How can a small protein grip a surface where oily side chains lie among charged ones? Covering the oily groups frees them from water, but covering a charge is costly unless it finds a partner. A nanobody faces this problem on a largely helical site of a response regulator transcription factor from Slackia exigua. All structures and outcomes described here are computed, and none has been measured.

The target, possibly one domain of the protein: MGEGRTLEARYNELAGEFKLTPREVEVMMYLYRGRTKAYIAETLFLTENTVRGHAKHLYAELDVHSRRDLLDLIDAVDTDSQRTDARSLRSEG

The starting nanobody: QVQLVESGGALVQPGGSLRLSCAASGFLFSISILRWYRQAPGKEREWVAGMYVRVGYISYEDSVKGRFTISRDDARNTVYLQMNSLKPEDTAVYYCNVKGSGDYWGQGTQVTVSS

Structure prediction before any mutation:
């Protein structure tokens, strides 16, 4: 079995690359675990409308188009997947 | 400045195939997502496919899944869209897009699927 990054490490990688706010990261964490927006609102002491706003912005920042895309993206950050240096697309560097 | 130039658009019969290319030139400090969009006459531009550069995740709009494949050639700074089993509803101007240190668009290439 290949050992990947912890889920926290995956969340932090995406947060850094896509400039997610701490609240968006928290919402992402709960969505990944299958929690409803109502559960998230109760747990974080937010309204459901506020959670929906964070989720909308999260989806836009990550450019994901479904919950399945979100989950698959987070799973793809696993260290068992080869990472590509973004600058290598220039064929130098 | 980054320039993106699409090519490969053509007139094809239903069921046919095309490969679109998007050649990138200029200076990029970082790239996060490579994307294809399309815009049919009288319709809003819609997302077709995306590739996350660092993590390698690829996703497709539902109507093109199994028919279209996004790929890239880092040595040539080129993104591709292989389109198979083309249908008349695939008729559109296709745009490539690069999101990263900036957000860059090509000028588009016309794909027409008609008998």
């Amino acid at each position: 079995m290949g050992e990947g990054r912890t889920l926290e490490a995956r969340y932090n990688e995406l947060a850094g690359e896509f400039k997610l706010t701490p609240r968006e990261v928290e919402v992402m964490m709960y969505l990944y675990r299958g929690r409803t927006k109502a559960y998230i609102a109760e747990t974080l002491f937010l309204t459901e409308n506020t959670v929906r706003g964070h989720a909308k912005h999260l989806y836009a920042e990550l450019d994901v188009h479904s919950r399945r895309d979100l989950l698959d993206l987070i799973d793809a950050v696993d260290t068992d997947s080869q990472r590509t240096d973004a600058r290598s697309l220039r064929s130098e560097g | 400045q980054v320039q993106l130039v699409e090519s490969g658009g053509a007139l094809v019969q239903p069921g046919g195939s095309l490969r679109l290319s998007c050649a990138a030139s200029g200076f990029l400090f970082s790239i996060s997502i490579l994307r294809w969009y399309r815009q049919a006459p009288g319709k809003e531009r819609e997302w077709v496919a995306g590739m996350y550069v660092r993590v390698g995740y690829i996703s497709y709009e539902d109507s093109v899944k199994g028919r279209f494949t996004i790929s890239r050639d880092d040595a040539r700074n080129t993104v591709y869209l292989q389109m198979n089993s083309l249908k008349p509803e695939d008729t559109a101007v296709y745009y490539c897009n690069v999101k990263g240190s900036g957000d860059y668009w090509g000028q588009g290439t016309q794909v027409t699927v008609s008998s």

Numbering runs sequentially along each chain, without an antibody scheme. Every mutation is in the binder, and each variant is built from and compared with the running best, initially the starting nanobody.

Q: Does L28I+I33L+G56P make this binder stickier to the target? In the CDR1 loop, Leu28 grazes target Arg90 and Ile33 rests against target Phe18 and Asp63. Gly56 in CDR2 has no lasting contact.

A: Yes, it is predicted to be stickier, and it becomes the running best. Ile28 brushes target Leu89, Leu33 keeps the same partners, and Pro56 meets target Ala76, Thr79 and Gln82. The added packing may outweigh the loss of Arg54's salt bridge to target Glu17 and Lys99's hydrogen bond to the target's Glu61 backbone, though no mutation is tested alone.

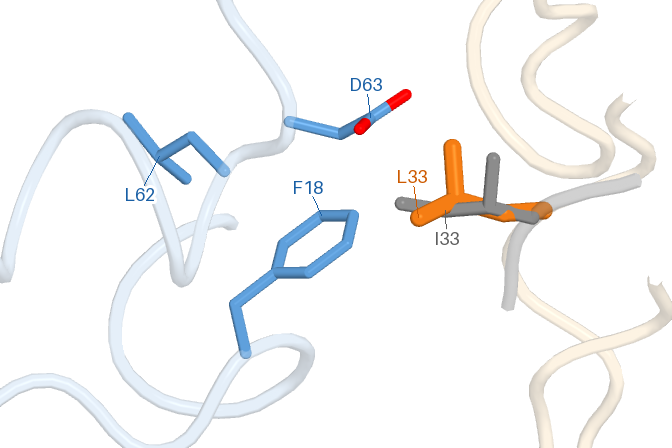
I33L near target Phe18, Leu62 and Asp63, with the old side chain gray, the new one orange and target residues blue. Each close-up shows one of several predicted models, with close polar atoms joined by dashes; a bond that most other predictions lack is treated as absent in the text.

Q: Does R35D+V55Y+Y57R weaken the interaction? Arg35 in CDR1 forms a salt bridge with target Asp63. In CDR2, Val55 touches target Leu73, Ala76 and Val77, while Tyr57 hydrogen-bonds to target Asp69 and lies against Asp72 and Leu73.

A: Yes, the predicted interaction weakens greatly, and no reliable arrangement of the complex emerges. Asp35 would turn a charge attraction into repulsion, while the other mutations may disturb the fit against the helix.

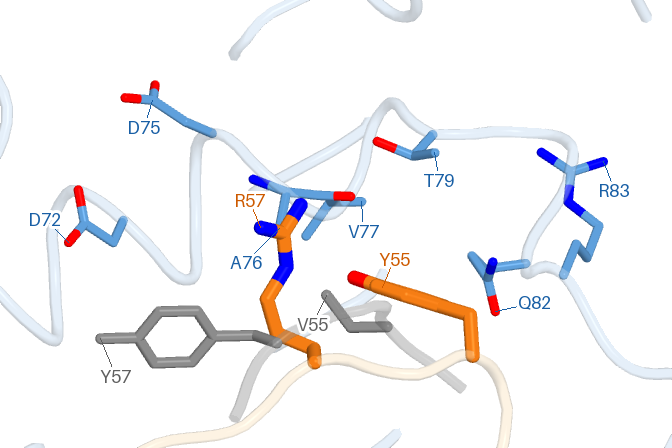
V55Y+Y57R laid onto the earlier pose, near target Asp72, Ala76 and Val77.

Q: Which direction does binding move with F27S+S32R+P56N? In CDR1, Phe27 touches target Ser91 and Ser32 touches target Glu17 and Phe18. Pro56 meets target Ala76, Thr79 and Gln82.

A: Sharply downward in the prediction, leaving the binder's placement uncertain. Arginine might seem suited to a neighboring glutamate, but its bulk, or the loss of the rings at 27 and 56, may cancel any attraction.

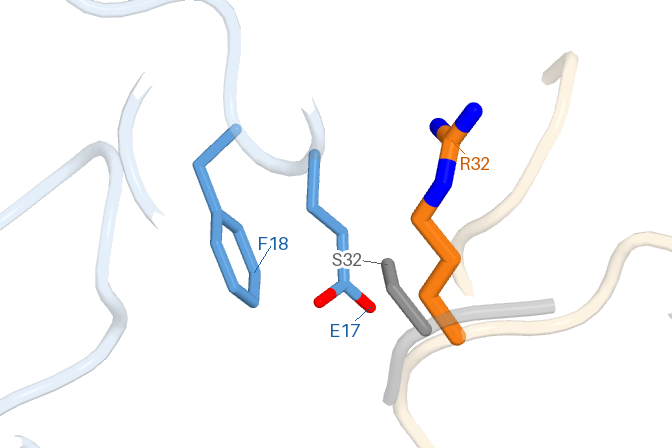
S32R laid onto the earlier pose, near target Glu17 and Phe18.

Q: Is G26T+R35K+Y52P harmful or helpful to the complex? Gly26 in CDR1 shares a backbone hydrogen bond with target Ser91, and Arg35 pairs with target Asp63. Tyr52 in CDR2 contacts target Phe18 and Leu73 and hydrogen-bonds to the backbone of Leu62 and Asp63.

A: Very harmful, as modelled, with no dependable contacts to inspect. Lysine keeps the positive charge, but proline offers neither tyrosine's aromatic face nor its hydroxyl, one plausible cause.

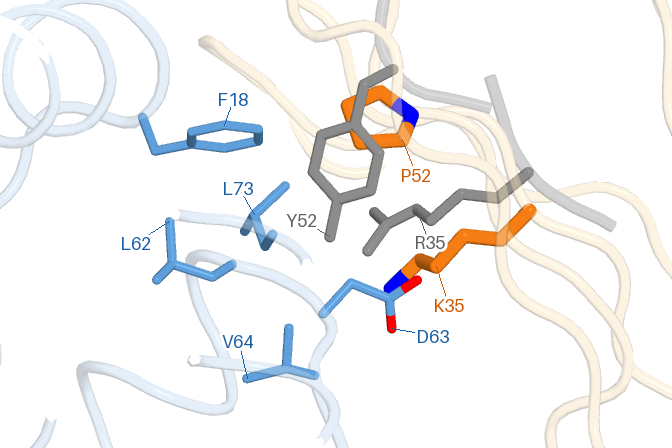
Y52P+R35K near target Phe18, Leu62, Asp63 and Leu73.

Q: Does V55I+S101D+G102Y make the binder stickier? Val55 sits against target Leu73, Ala76 and Val77, while Ser101 and Gly102 in CDR3 have no regular target partners.

A: Yes, it is computed to be stickier, and all three mutations carry forward. Ile55 meets the same hydrophobic patch, perhaps filling it better with its extra carbon, and Arg54 regains its salt bridge to target Glu17. Asp101 and Tyr102 make no lasting contact but could contribute indirectly.

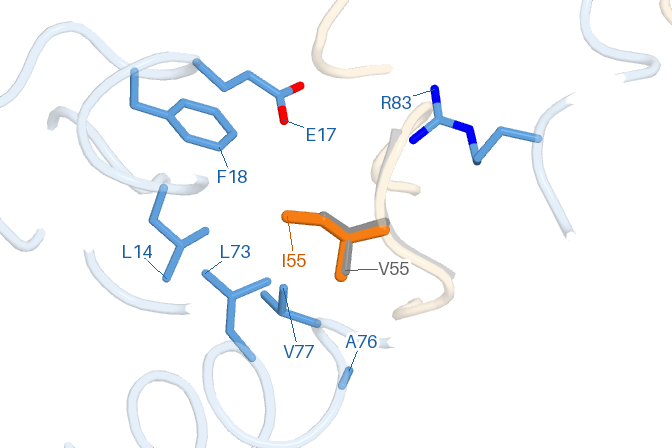
V55I near target Leu73, Ala76 and Val77.

Q: Does S32K+V53Q+I55K weaken the interaction? Ser32 touches target Glu17 and Phe18, Val53 in CDR2 has no stable contact, and Ile55 covers target Leu73, Ala76 and Val77.

A: Yes, the modelled interaction is far weaker, and the binder finds no convincing position. Placing lysine's charge on a hydrophobic patch is probably costly, and Lys32 may add crowding.

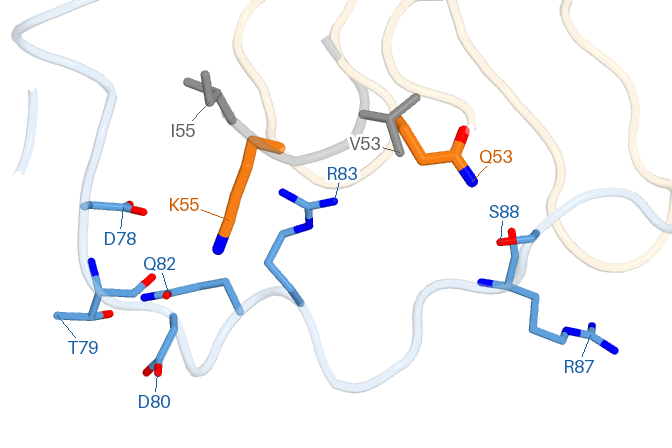
I55K+V53Q laid onto the earlier pose, near target Thr79, Asp80 and Arg83.

Q: Which direction does binding move with F29S+V53I+I58A? Phe29 in CDR1 and Val53 and Ile58 in CDR2 all lack persistent target contacts.

A: Nowhere; predicted binding stays about flat, and the running best is unchanged. The binder shifts and Ile53 reaches target Ala86, while Ser29 and Ala58 remain unengaged. An added contact need not bring a net gain.

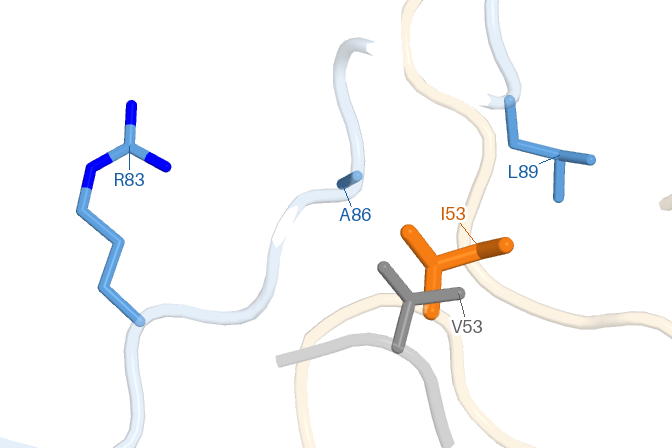
V53I near target Arg83, Ala86 and Leu89.

Q: Is G26L+F27P+S32Y harmful or helpful? Gly26 bonds to the backbone of target Ser91, Phe27 leans on target Arg90, and Ser32 touches target Glu17 and Phe18.

A: Very harmful in the prediction. The binder moves, and although Tyr32 keeps the same neighbors, Leu26 and Pro27 lose hold of the target's tail. Replacing flexible glycine and adding rigid proline may reshape CDR1 unfavorably.

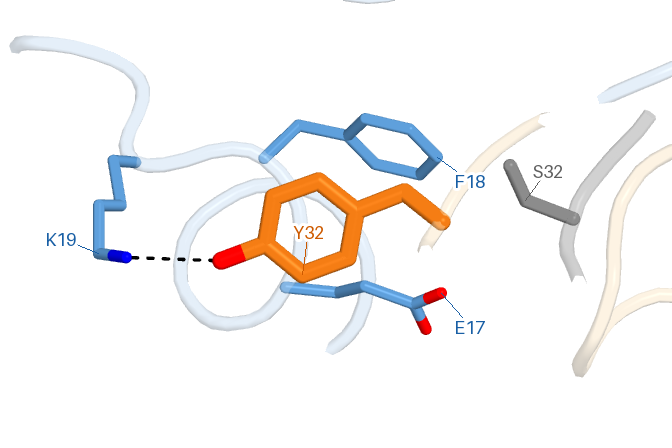
S32Y near target Glu17, Phe18 and Lys19.

Q: Does G26E+I28V+P56L make the binder stickier? Gly26 and Ile28 form backbone hydrogen bonds with target Ser91 and Leu89, respectively, and Pro56 now only grazes target Ala76.

A: No, it is expected to be much less sticky. Both backbone bonds disappear, with Glu26 unengaged and Val28 just brushing target Arg90, while Leu56 skims target Ala76. Ser32 gains a hydrogen bond to target Glu17 and Tyr52 gains packing against target Asp63, but Arg54 loses its salt bridge. The losses seem to outweigh the gains.

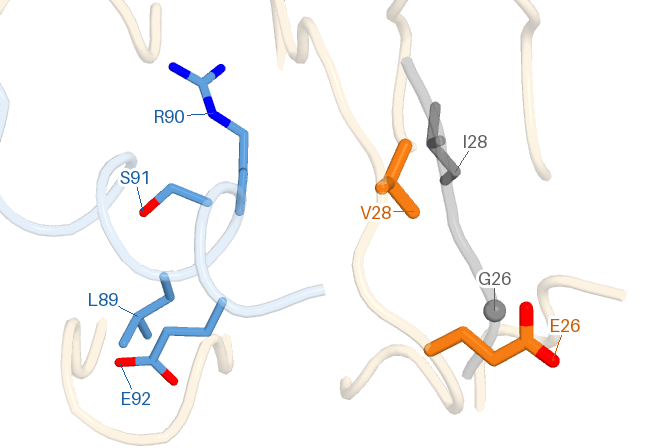
G26E+I28V near target Leu89, Arg90 and Ser91.

Q: Does L33M+I55T+Y57Q weaken the interaction? Leu33 touches target Phe18 and Asp63, and Ile55 covers the hydrophobic patch. Tyr57 bonds to target Asp69 and lies along Asp72, Leu73 and Ala76.

A: Yes, the computed interaction weakens severely, and its geometry becomes unclear. Threonine and glutamine are smaller and more polar than the residues they replace, so they probably cover the helix poorly.

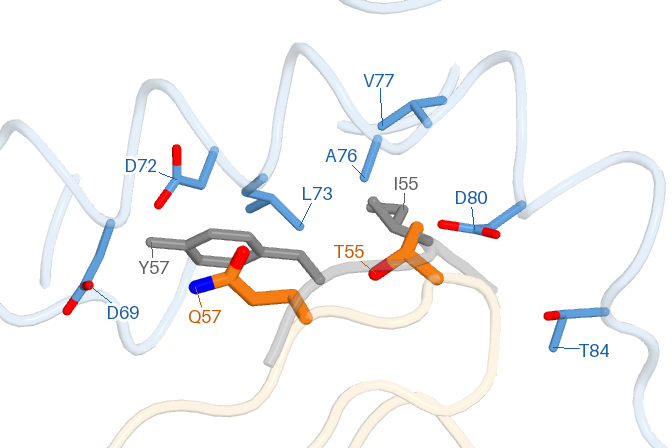
I55T+Y57Q near target Asp69, Leu73, Ala76 and Val77.

Q: Which direction does binding move with V53I+R54Y+Y57F? Val53 has no regular partner, Arg54 in CDR2 pairs with target Glu17, and Tyr57 lies along the helix, bonded to target Asp69.

A: Steeply downward, as modelled, with no trustworthy placement. Tyr54 lacks the charge and Phe57 the hydroxyl that suited those acidic partners, which may explain the drop. V53I appeared earlier in a neutral variant, making it a less likely cause.

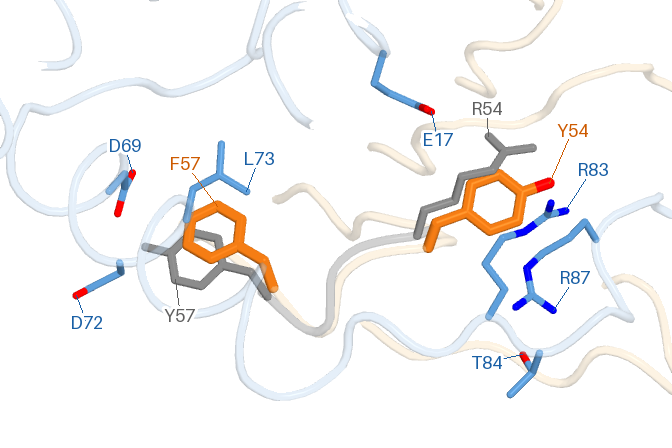
Y57F+R54Y near target Glu17, Asp69, Asp72 and Leu73.

Q: Is G26F+F27W+Y52I harmful or helpful? Gly26 and Phe27 meet target Ser91 and Arg90, respectively. Tyr52 touches target Phe18 and Leu73 and bonds to the backbone of Leu62 and Asp63.

A: It is predicted to be very harmful, and the complex takes no well-defined form. Isoleucine cannot reproduce tyrosine's side-chain hydrogen bonds, and the larger CDR1 residues may also fit badly.

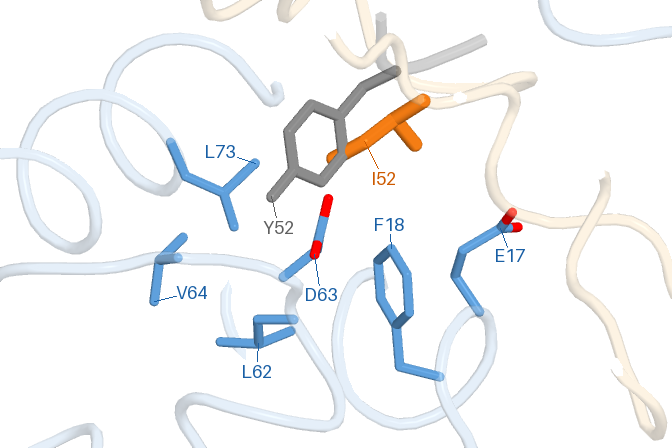
Y52I near target Phe18, Leu62, Asp63 and Leu73.

Q: Does F27D+V53T+R54Y make the binder stickier? Phe27 rests on target Arg90, Val53 lacks a lasting contact, and Arg54 forms a salt bridge with target Glu17.

A: No, it is modelled as far less sticky, with its position in doubt. Asp27 could in principle pair with target Arg90, but losing the ring at 27 and the charge at 54 may cost more.

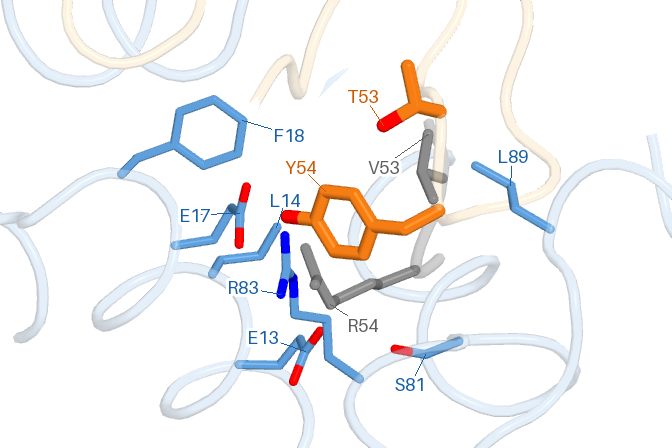
R54Y+V53T near target Glu13, Glu17 and Arg83.

Q: Does I55V+P56R+Y57F weaken the interaction? Ile55 covers target Leu73, Ala76 and Val77, and Pro56 skims Ala76. Tyr57 bonds to target Asp69 and touches Asp72, Leu73 and Ala76.

A: Yes, the predicted interaction is much weaker. Val55 no longer reaches target Leu73, and Arg56 only brushes Ala76. Phe57 lies against target Asp69, Asp72 and Leu73 without the hydrogen bond. This suggests that tyrosine's hydroxyl matters, although the other mutations may share responsibility.

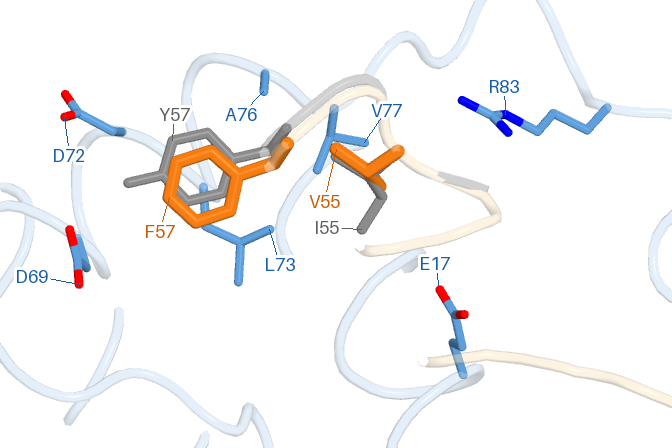
I55V+Y57F near target Asp69, Leu73, Ala76 and Val77.

Q: Which direction does binding move with F29S+I58A+D103E? Phe29, Ile58 and the CDR3 residue Asp103 have no consistent target contacts.

A: Upward in the prediction, and this variant becomes the running best. None of the new residues holds the target directly, but the binder shifts, Ser32 gains a hydrogen bond to target Glu17, and Asp101 forms a salt bridge with target Lys19. The benefit therefore looks indirect. F29S+I58A was neutral alongside V53I, which hints at a role for D103E or for keeping Val53, but the contacts do not reveal what drives the shift.

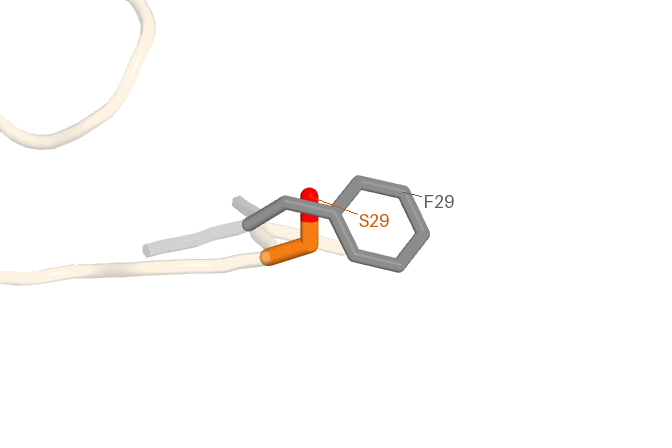
F29S with the old binder laid onto the new pose and no target residue close enough to draw.

Q: Is S32Q+L33R+I55S harmful or helpful? Ser32 bonds to target Glu17 and touches Phe18, Leu33 meets target Phe18 and Asp63, and Ile55 covers the hydrophobic patch.

A: Very harmful, as computed, and the binder cannot be placed reliably. Serine probably leaves the patch underfilled, while the longer polar residues at 32 and 33 may sit poorly against target Phe18.

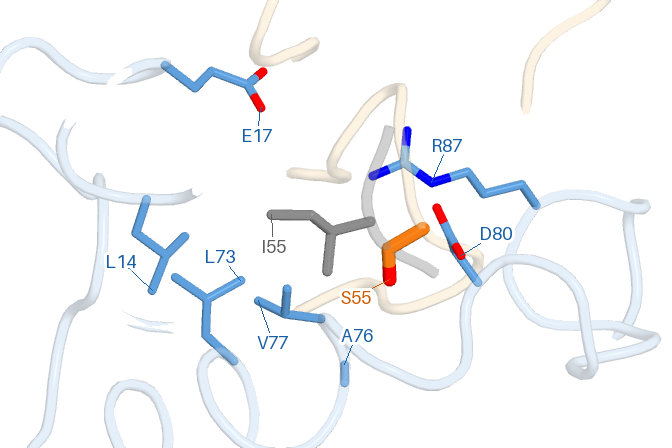
I55S laid onto the earlier pose, near target Leu73, Ala76 and Val77.

Q: Which design comes out best overall?

A: It is the nanobody carrying L28I+F29S+I33L+V55I+G56P+I58A+S101D+G102Y+D103E. It is predicted to bind far better than the start, with moderate confidence in the modelled interface.

Its sequence: QVQLVESGGALVQPGGSLRLSCAASGFISSISLLRWYRQAPGKEREWVAGMYVRIPYASYEDSVKGRFTISRDDARNTVYLQMNSLKPEDTAVYYCNVKGDYEYWGQGTQVTVSS

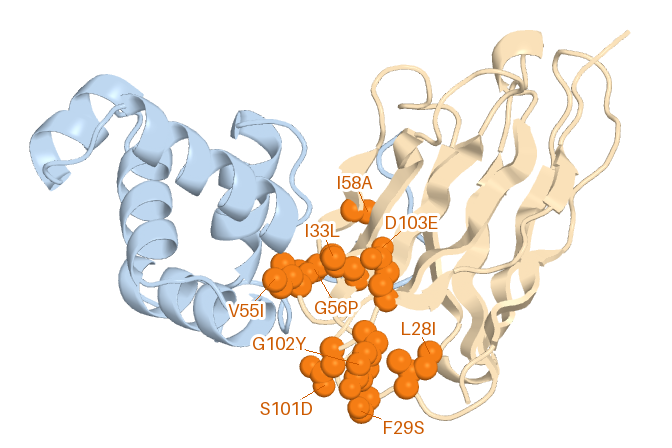
The whole final complex, with the target pale blue, the binder pale orange and side chains that differ from the start as orange spheres.

Q: What does this target want from a binder?

A: The predictions favor hydrophobic packing bordered by matched polar groups, though each position's role is inferred from mutations made in combination. Binder Leu33 covers target Phe18, Ile55 fits target Leu73, Ala76 and Val77, and framework Trp47 rests on target His65. Tyrosines at 52 and 57 supply both rings and hydrogen bonds, the first to the target backbone at Leu62 and Asp63 and the second to target Asp69.

Around these, the favored binder sets Arg35 against target Asp63, Arg54 and a small Ser32 against target Glu17, and Asp101 against target Lys19. Positions outside the interface may help by adjusting how the binder sits.

The predictions disfavor combinations that put polar or charged residues at 55, enlarge 32, or replace the arginines at 35 and 54 or the tyrosines at 52 and 57. Variants replacing binder Gly26 or Phe27 also fare poorly, so both are safer kept, even though neither appears in the final interface.